# A minibinder against a FABP-like protein from Parasitengona

The binder covers a surface made of two regions. One consists of strands from the two ends of the target's chain, and the other of a short helix, the loop that follows it and a neighbouring hairpin. The target is a fatty acid-binding protein (FABP)-like protein from Parasitengona, and its partner is a 92-residue minibinder.

Target sequence: MGDQFVGKWKMVHSDGYEEFLRVLGIPWLTRKAAVASPPTLEITKSANSWQIKTESTFKTSVIVFSLGQEFEEERMDGEKIKSTVTLENNVMIQRSKGSVDHTITREVANEVLKIVTIY

Starting binder sequence: MRVKTYVFRPGPDLISRRMRVGDYYLEVSVQDEEALRRMVRLLRRRIRQAKRENGGELDEEAIDRIIDRLVEFAAENGFDLLLKLRRVEEAQ

Modelled complex:
Amino acid sequence: MGDQFVGKWKMVHSDGYEEFLRVLGIPWLTRKAAVASPPTLEITKSANSWQIKTESTFKTSVIVFSLGQEFEEERMDGEKIKSTVTLENNVMIQRSKGSVDHTITREVANEVLKIVTIY
Amino acid sequence: MRVKTYVFRPGPDLISRRMRVGDYYLEVSVQDEEALRRMVRLLRRRIRQAKRENGGELDEEAIDRIIDRLVEFAAENGFDLLLKLRRVEEAQ
Repeated sequence: MGDQFVGKWKMVHSDGYEEFLRVLGIPWLTRKAAVASPPTLEITKSANSWQIKTESTFKTSVIVFSLGQEFEEERMDGEKIKSTVTLENNVMIQRSKGSVDHTITREVANEVLKIVTIY
Repeated sequence: MRVKTYVFRPGPDLISRRMRVGDYYLEVSVQDEEALRRMVRLLRRRIRQAKRENGGELDEEAIDRIIDRLVEFAAENGFDLLLKLRRVEEAQ
């Protein structure tokens, strides 16, 4: 269940990645490097656990979770948030609660991983 | 309501080498050992050249030009490239 997500992934498109980094306060040299060297994701799973590792020019981020079980993670700005991930009709849905709630959907089709963040 | 979309394609396993470049550590990650050897050789050559041009120092503009050349080289050779850049005092 969810095997289509497992693997290593390289970002080939983003909505406003450089602007996002600027708002986060990432220094100019690091921002230029980040645009030129887009991030990667590694998604792995075991019997009861998922891991999503994001590698970027300025940060490595790892979340580890069981489906349906709330966990704490740290947002890019340092805020601690509570997240729950489910699989619904082959779409991985993450619901996160903090100062601003958001939803992340992850879906694989034709060897393309599409991630949509909704605030 | 704001919506942001990110699209990914499959990528290979990467191997890495970290090197000091001025006030930064630069980690170069590429798909295999031959690609890494070539990237590291280019990086070392560009560091030496930049130091000669700047009186032995590497400022951020020089580092930017080195990074631009690494990215260009990887694109020319079809390498999958990930760069990590950290200030030395922020590395730990």

The binder's first strand runs between target residues Lys8 to Asp15 on one side and Glu111 to Tyr119 on the other. Its second helix lies against the target helix from Trp28 to Ala36, and its fourth strand follows the target hairpin around Thr57.

Nothing here is measured: the structures are predicted, and every binding outcome is inferred from them. Each design makes one substitution in the parent, meaning the best binder so far, and replaces that parent only if it is predicted to improve on it.

## Design 1: K4R

Binder Lys4, in the first strand, rests against target Asp15 and pairs its backbone with that of target Thr117. All told, the K4R variant is predicted to bind about as well as the parent, which stays in place.

Arginine keeps the pairing and hydrogen-bonds to the backbone of Asp15, while binder Val3 gains contact with target Ile118. Either long, positive side chain seems to serve.

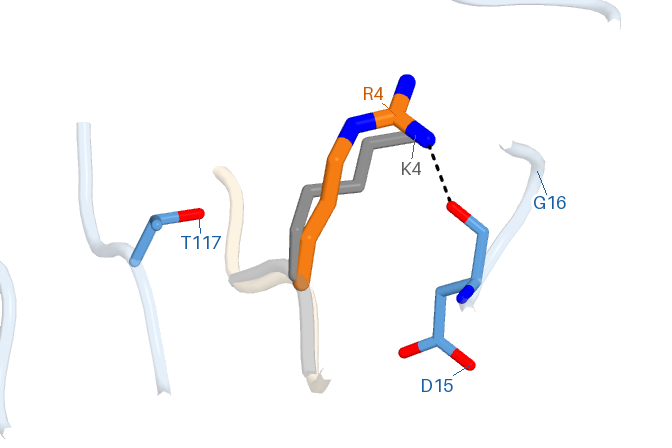
K4R with target Asp15, Gly16 and Thr117; in close-ups the old side chain is gray, the new one orange and the target's residues blue. The close-ups each come from a single predicted structure, whose polar contacts are dashed; only those that persist from model to model count as bonds in the text.

## Design 2: R2K

Near the start of the same strand, binder Arg2 shares a backbone hydrogen bond with target Tyr119. Should the binder carry R2K, its predicted affinity holds roughly steady.

Lysine preserves the bond and also leans against Tyr119. The main interaction belongs to the backbone, which probably explains why this conservative exchange matters so little.

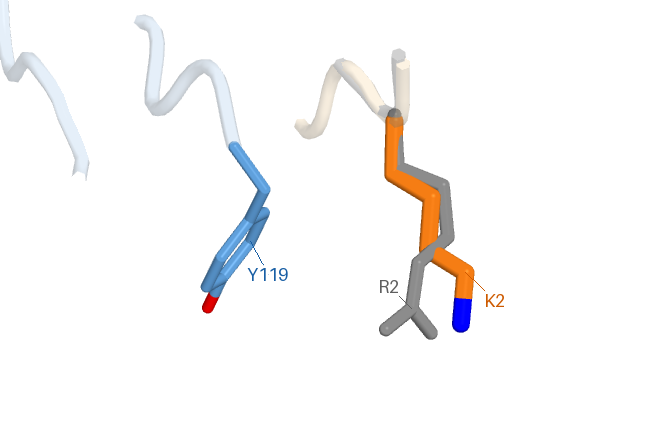
R2K beside target Tyr119.

## Design 3: K84D

Binder Lys84, in the fourth strand, lies against target Glu55, forms a salt bridge with it and hydrogen-bonds to target Thr60. As modelled, K84D is a large loss for binding.

Aspartate gives up these interactions and touches target Thr57 instead. Placing a negative charge near Glu55, where a positive one paired with it, is the likely cause. New contacts elsewhere, including a salt bridge from binder Asp68 to target Lys32, do not compensate.

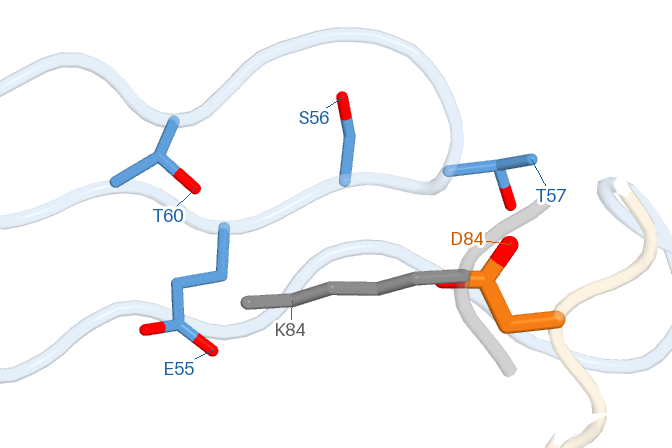
K84D with target Glu55, Ser56, Thr57 and Thr60.

## Design 4: F79W

Binder Phe79 sits in a loop and has no lasting contact with the target. On F79W, the prediction is improved affinity, and this design becomes the parent.

Tryptophan makes no persistent contact either, so the interface does not explain the gain. The larger ring might steady the loop leading into the binder's fourth strand, but that is conjecture.

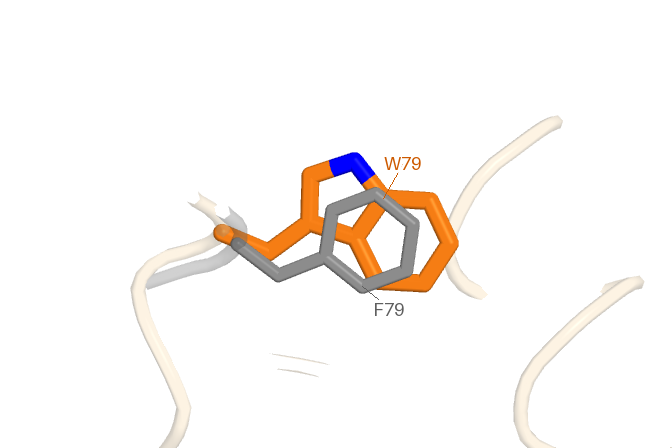
F79W, with no target residue near enough to be drawn.

## Design 5: L14R

Binder Leu14, in the loop after the first strand, does not consistently reach the target. L14R leaves a much weaker predicted binder than the F79W parent.

Arginine only grazes target Lys10 and Thr40. Binder Asp80 comes against Lys10, and binder Asp64 loses its close packing with target Lys32. A positive charge near Lys10 may be unfavourable, or the leucine may support the binder's own fold.

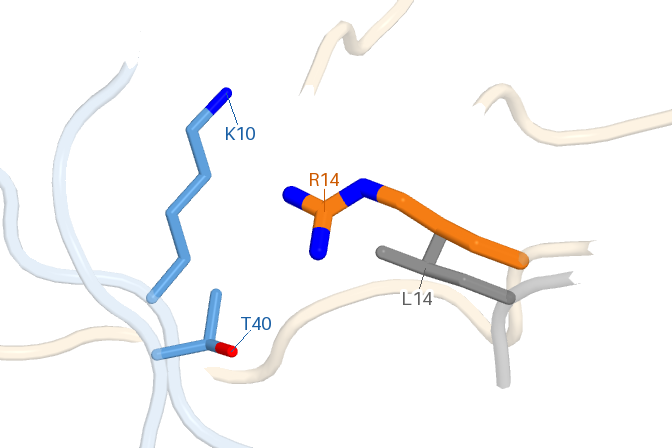
L14R with target Lys10 and Thr40.

## Design 6: E60R

In the second helix, binder Glu60 rests against target Trp28 and Leu29. Overall, the E60R variant is expected to bind far more weakly.

Arginine still meets Trp28 but no longer Leu29. These residues lie at the beginning of the target helix, where an acidic neighbour is generally more welcome than a basic one, so the charge reversal may be responsible.

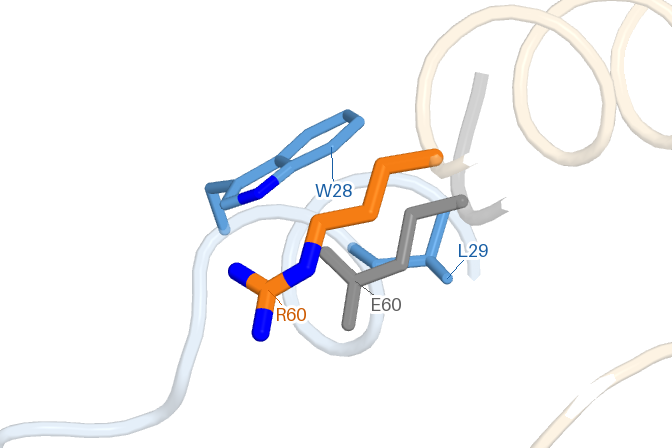
E60R with target Trp28 and Leu29.

## Design 7: V7I

Binder Val7, in the first strand, touches target Val12 and His13 and pairs with their backbone. With V7I, computed affinity stays about level, and the parent keeps its valine.

Isoleucine retains these interactions and extends to target Lys114, while binder Val3 meets target Ile118. Both side chains are β-branched and suit a strand, which may count for more than the added contact.

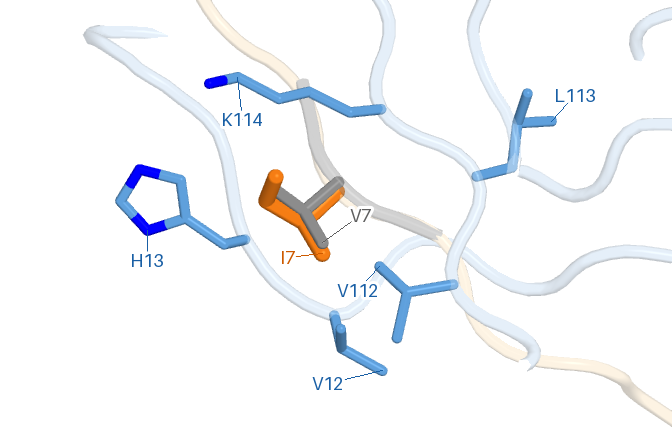
V7I among target Val12, His13, Val112, Leu113 and Lys114.

## Design 8: K84T

A short, neutral side chain now replaces binder Lys84, the partner of target Glu55 and Thr60. Judged by the prediction, K84T is a major loss for binding.

Threonine touches only target Thr57, and binder Asp64 loses packing against target Leu29 and Lys32. Since a neutral residue is costly as well as an acidic one, repulsion cannot be the whole explanation. Losing lysine's salt bridge and reach is the likelier common cause.

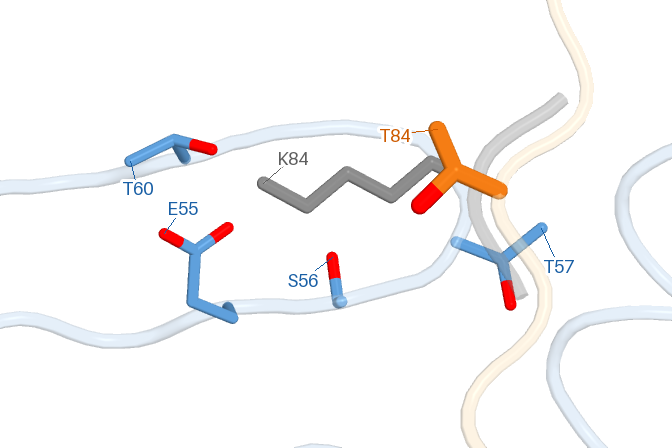
K84T with target Glu55, Ser56, Thr57 and Thr60.

## Design 9: D64E

Binder Asp64, in the second helix, contacts target Trp28, Leu29 and Lys32, forming a salt bridge with the lysine. As for D64E, it leaves predicted affinity essentially as it is, and is not carried forward.

Glutamate reproduces all these contacts. The flexible target lysine can apparently accommodate an acid of either length.

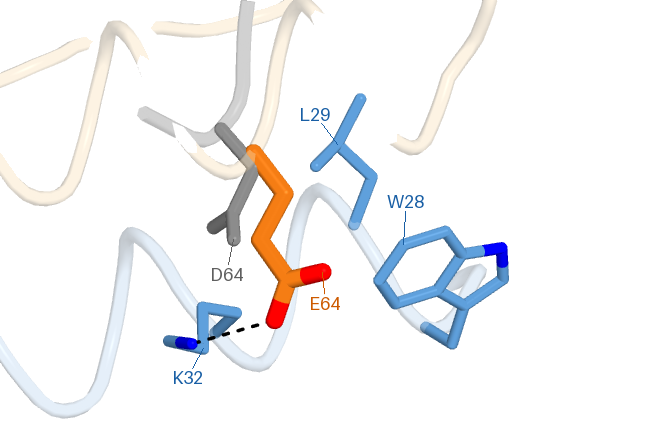
D64E with target Trp28, Leu29 and Lys32.

## Design 10: Y24R

Binder Tyr24, in the third strand, lies against target Leu29. Y24R makes for a far weaker binder in the prediction.

Arginine also touches Leu29, so the contact alone does not explain the difference. An aromatic ring probably covers a leucine better than a flexible, charged side chain that is costly to remove from water.

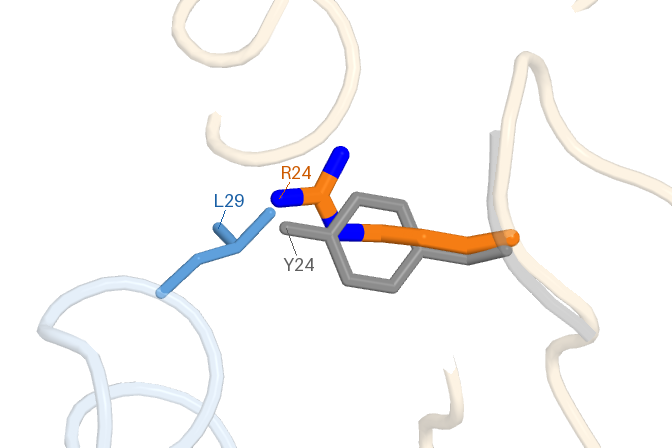
Y24R beside target Leu29.

## Design 11: E60Y

An aromatic ring takes the place of binder Glu60, the neighbour of target Trp28 and Leu29. On balance, the E60Y variant is predicted to bind much more weakly.

Tyrosine keeps both contacts, and binder Ile67 now reaches Leu29 too. What tyrosine and arginine both lack is the carboxylate, which hydrogen-bonds to Trp28 in the starting model. This suggests that the position needs glutamate's chemistry or its smaller size.

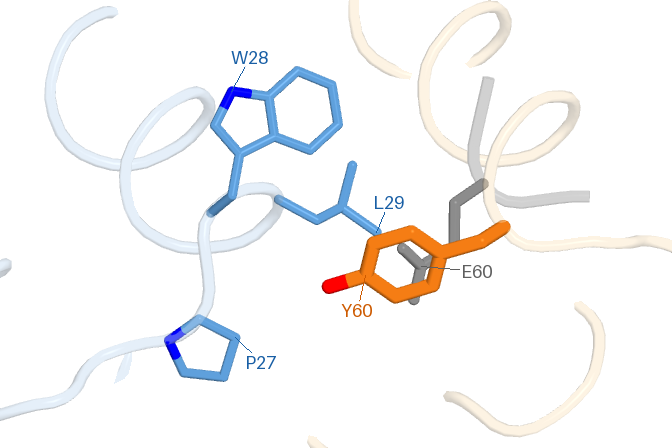
E60Y with target Pro27, Trp28 and Leu29.

## Design 12: R9N

Binder Arg9, in the first strand, pairs with the backbone of target Lys10 and lies across target Val12. If the binder carries R9N, its expected affinity falls.

Both interactions survive, and binder Val3 gains contact with target Ile118, so the contacts offer no clear reason. Asparagine's generally poor fit to β-strands may contribute.

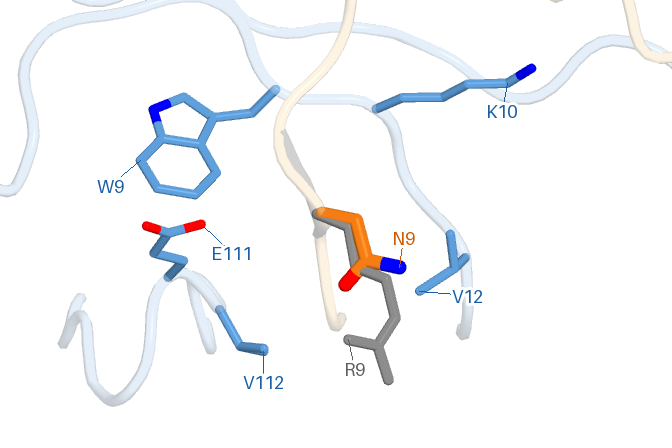
R9N with target Trp9, Lys10, Val12, Glu111 and Val112.

## Design 13: V71Y

Binder Val71, in the second helix, sits against target Ala36. By the computed comparison, V71Y is a severe loss for binding.

Tyrosine instead meets target Ser37 and hydrogen-bonds to target Thr57. Meanwhile binder Glu60 and Ile63 lose contact with target Leu29, and binder Asp13 no longer nestles against target Lys8. Such scattered losses suggest that the ring is too bulky and shifts how the binder sits.

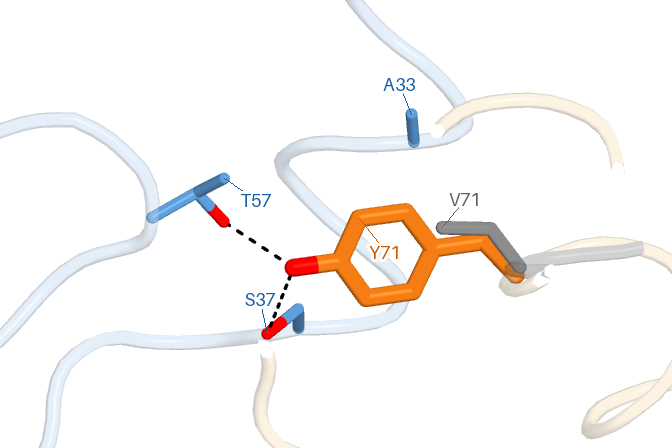
V71Y with target Ala33, Ser37 and Thr57, the old binder superimposed on the new pose.

## Design 14: D68E

Binder Asp68, also in the second helix, only brushes target Lys32. For D68E, the modelled result is higher affinity, and the substitution joins F79W in the new parent.

Glutamate forms a salt bridge with Lys32. Its extra methylene group plausibly brings the charge within easy reach. The same lengthening makes no clear difference at binder position 64, where aspartate already forms the bridge.

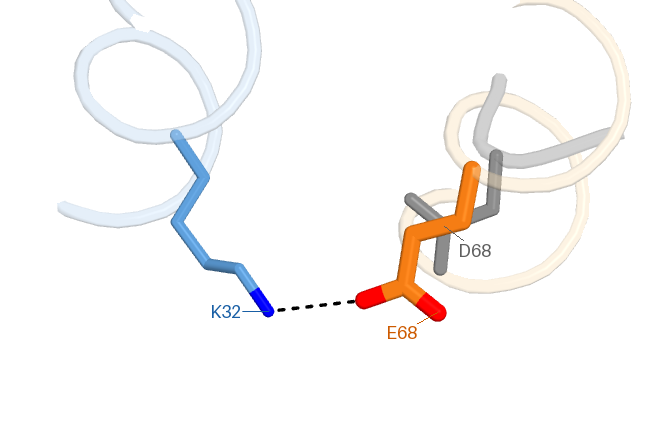
D68E beside target Lys32.

## Design 15: V7Y

Tyrosine replaces binder Val7, which lies against target Val12 and His13 and bonds to their backbone. V7Y leaves the design a weaker binder by prediction.

The backbone pairing persists, but the side chain leaves Val12 and touches target His13, Val112 and Lys114. Binder Lys84 also gains a hydrogen bond to target Thr60. Since isoleucine is tolerated, losing β-branching or the Val12 contact is a reasonable explanation.

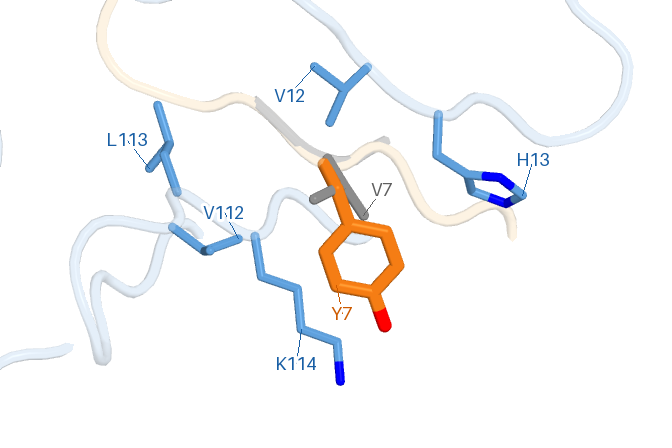
V7Y among target Val12, His13, Val112, Leu113 and Lys114.

## Design 16: L14R

Binder Leu14 still has no stable target contact in the parent carrying F79W and D68E. All told, this L14R variant is computed to bind far more weakly.

Arginine again skims target Lys10 and Thr40. Binder Asp80 gains a salt bridge to Lys10, while the backbone of binder Leu81 loses its hydrogen bond to that lysine. Contacts around Lys10 change in both L14R designs, hinting that arginine disturbs this region, though a structural role for leucine remains possible.

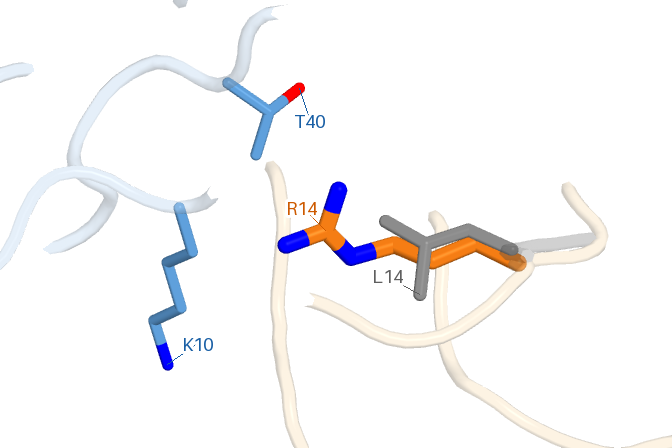
L14R near target Lys10 and Thr40.

## Design 17: R86M

Binder Arg86, in the fourth strand, hydrogen-bonds to the backbone of target Thr57 and Phe58 and rests against the phenylalanine. Should the binder carry R86M, its predicted affinity drops sharply.

Methionine makes no lasting target contact, and new interactions from binder Lys84 to target Thr57 and Thr60 do not make up for it. Methionine's side chain cannot donate hydrogen bonds, which probably releases this end of the strand from the hairpin.

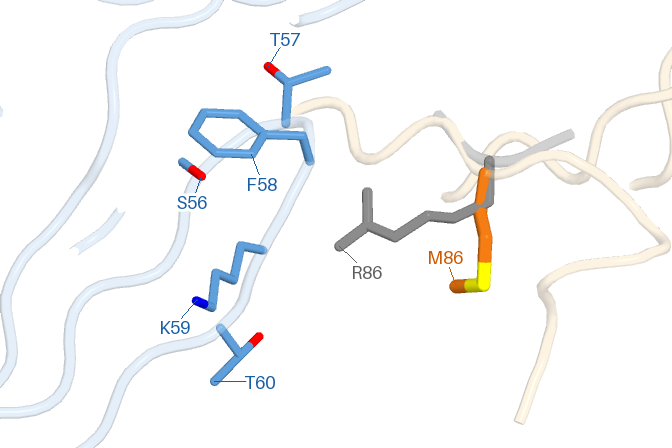
R86M with target Ser56, Thr57, Phe58, Lys59 and Thr60.

## Design 18: L81R

Binder Leu81, in the loop before the fourth strand, hydrogen-bonds through its backbone to target Lys10 and Ser37. On the modelled evidence, L81R is a large loss for binding.

Both bonds disappear, and arginine bonds to the backbone of target Ala36 instead. Binder Asp80 pairs with Lys10 and binder Lys84 meets target Thr57, but binder Leu85 loses target Thr30. The leucine side chain may hold the loop in the shape that its backbone bonds require.

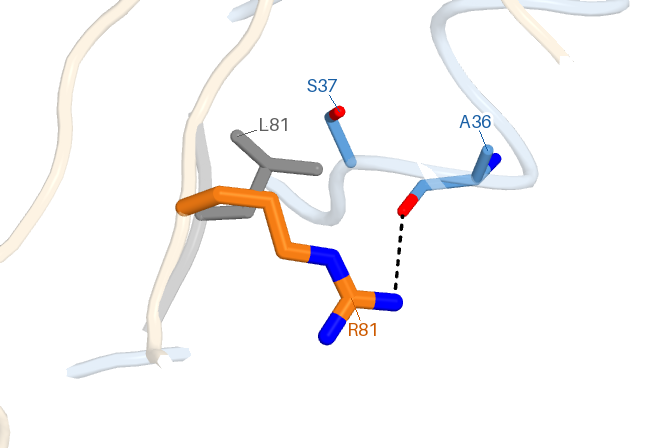
L81R with target Ala36 and Ser37.

## The final design: F79W and D68E

The best binder is design 14, which carries F79W and D68E. It is predicted to bind far better than the starting binder, and its interface is modelled with confidence.

Final binder sequence: MRVKTYVFRPGPDLISRRMRVGDYYLEVSVQDEEALRRMVRLLRRRIRQAKRENGGELDEEAIDRIIERLVEFAAENGWDLLLKLRRVEEAQ

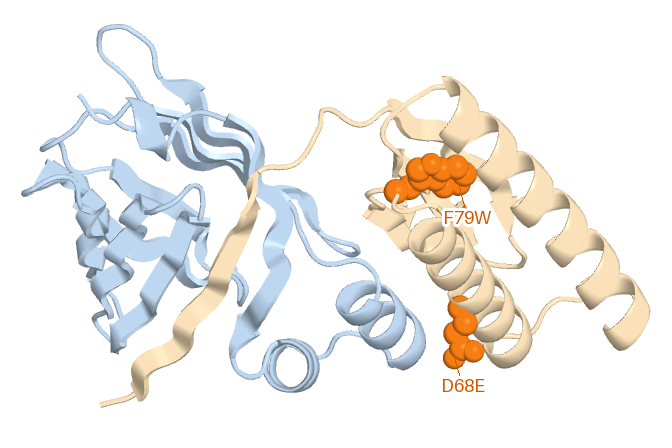
The whole final complex, with the target pale blue, the binder pale orange and the substituted binder side chains, Trp79 and Glu68, as orange spheres.

## What this target wants from a binder

The predictions favour a first strand whose backbone pairs with both terminal segments of the target. Binder Phe8, left unvaried here, sits among target Trp9, Met11, Leu41, Leu113 and Ile115. In this strand, positions 2 and 4 accept lysine or arginine, position 7 prefers valine or isoleucine to tyrosine, and position 9 prefers arginine to asparagine.

Along the target helix, the models favour binder Glu60 beside target Trp28, binder Tyr24 over target Leu29 and the compact binder Val71 opposite target Ala36. Target Lys32 is best met by acids, of either length at binder position 64 and the longer glutamate at 68. At the hairpin, long basic side chains are favoured: binder Lys84 for target Glu55, and binder Arg86 for the backbone of target Thr57 and Phe58.

In the binder's loops, the predictions prefer hydrophobic Leu14, Trp79 and Leu81, although these side chains make no persistent contact with the target. They argue against arginine at binder positions 14, 24, 60 and 81, against tyrosine at 60 and 71, and against giving up the basic side chains at 84 and 86, even when new contacts appear in exchange.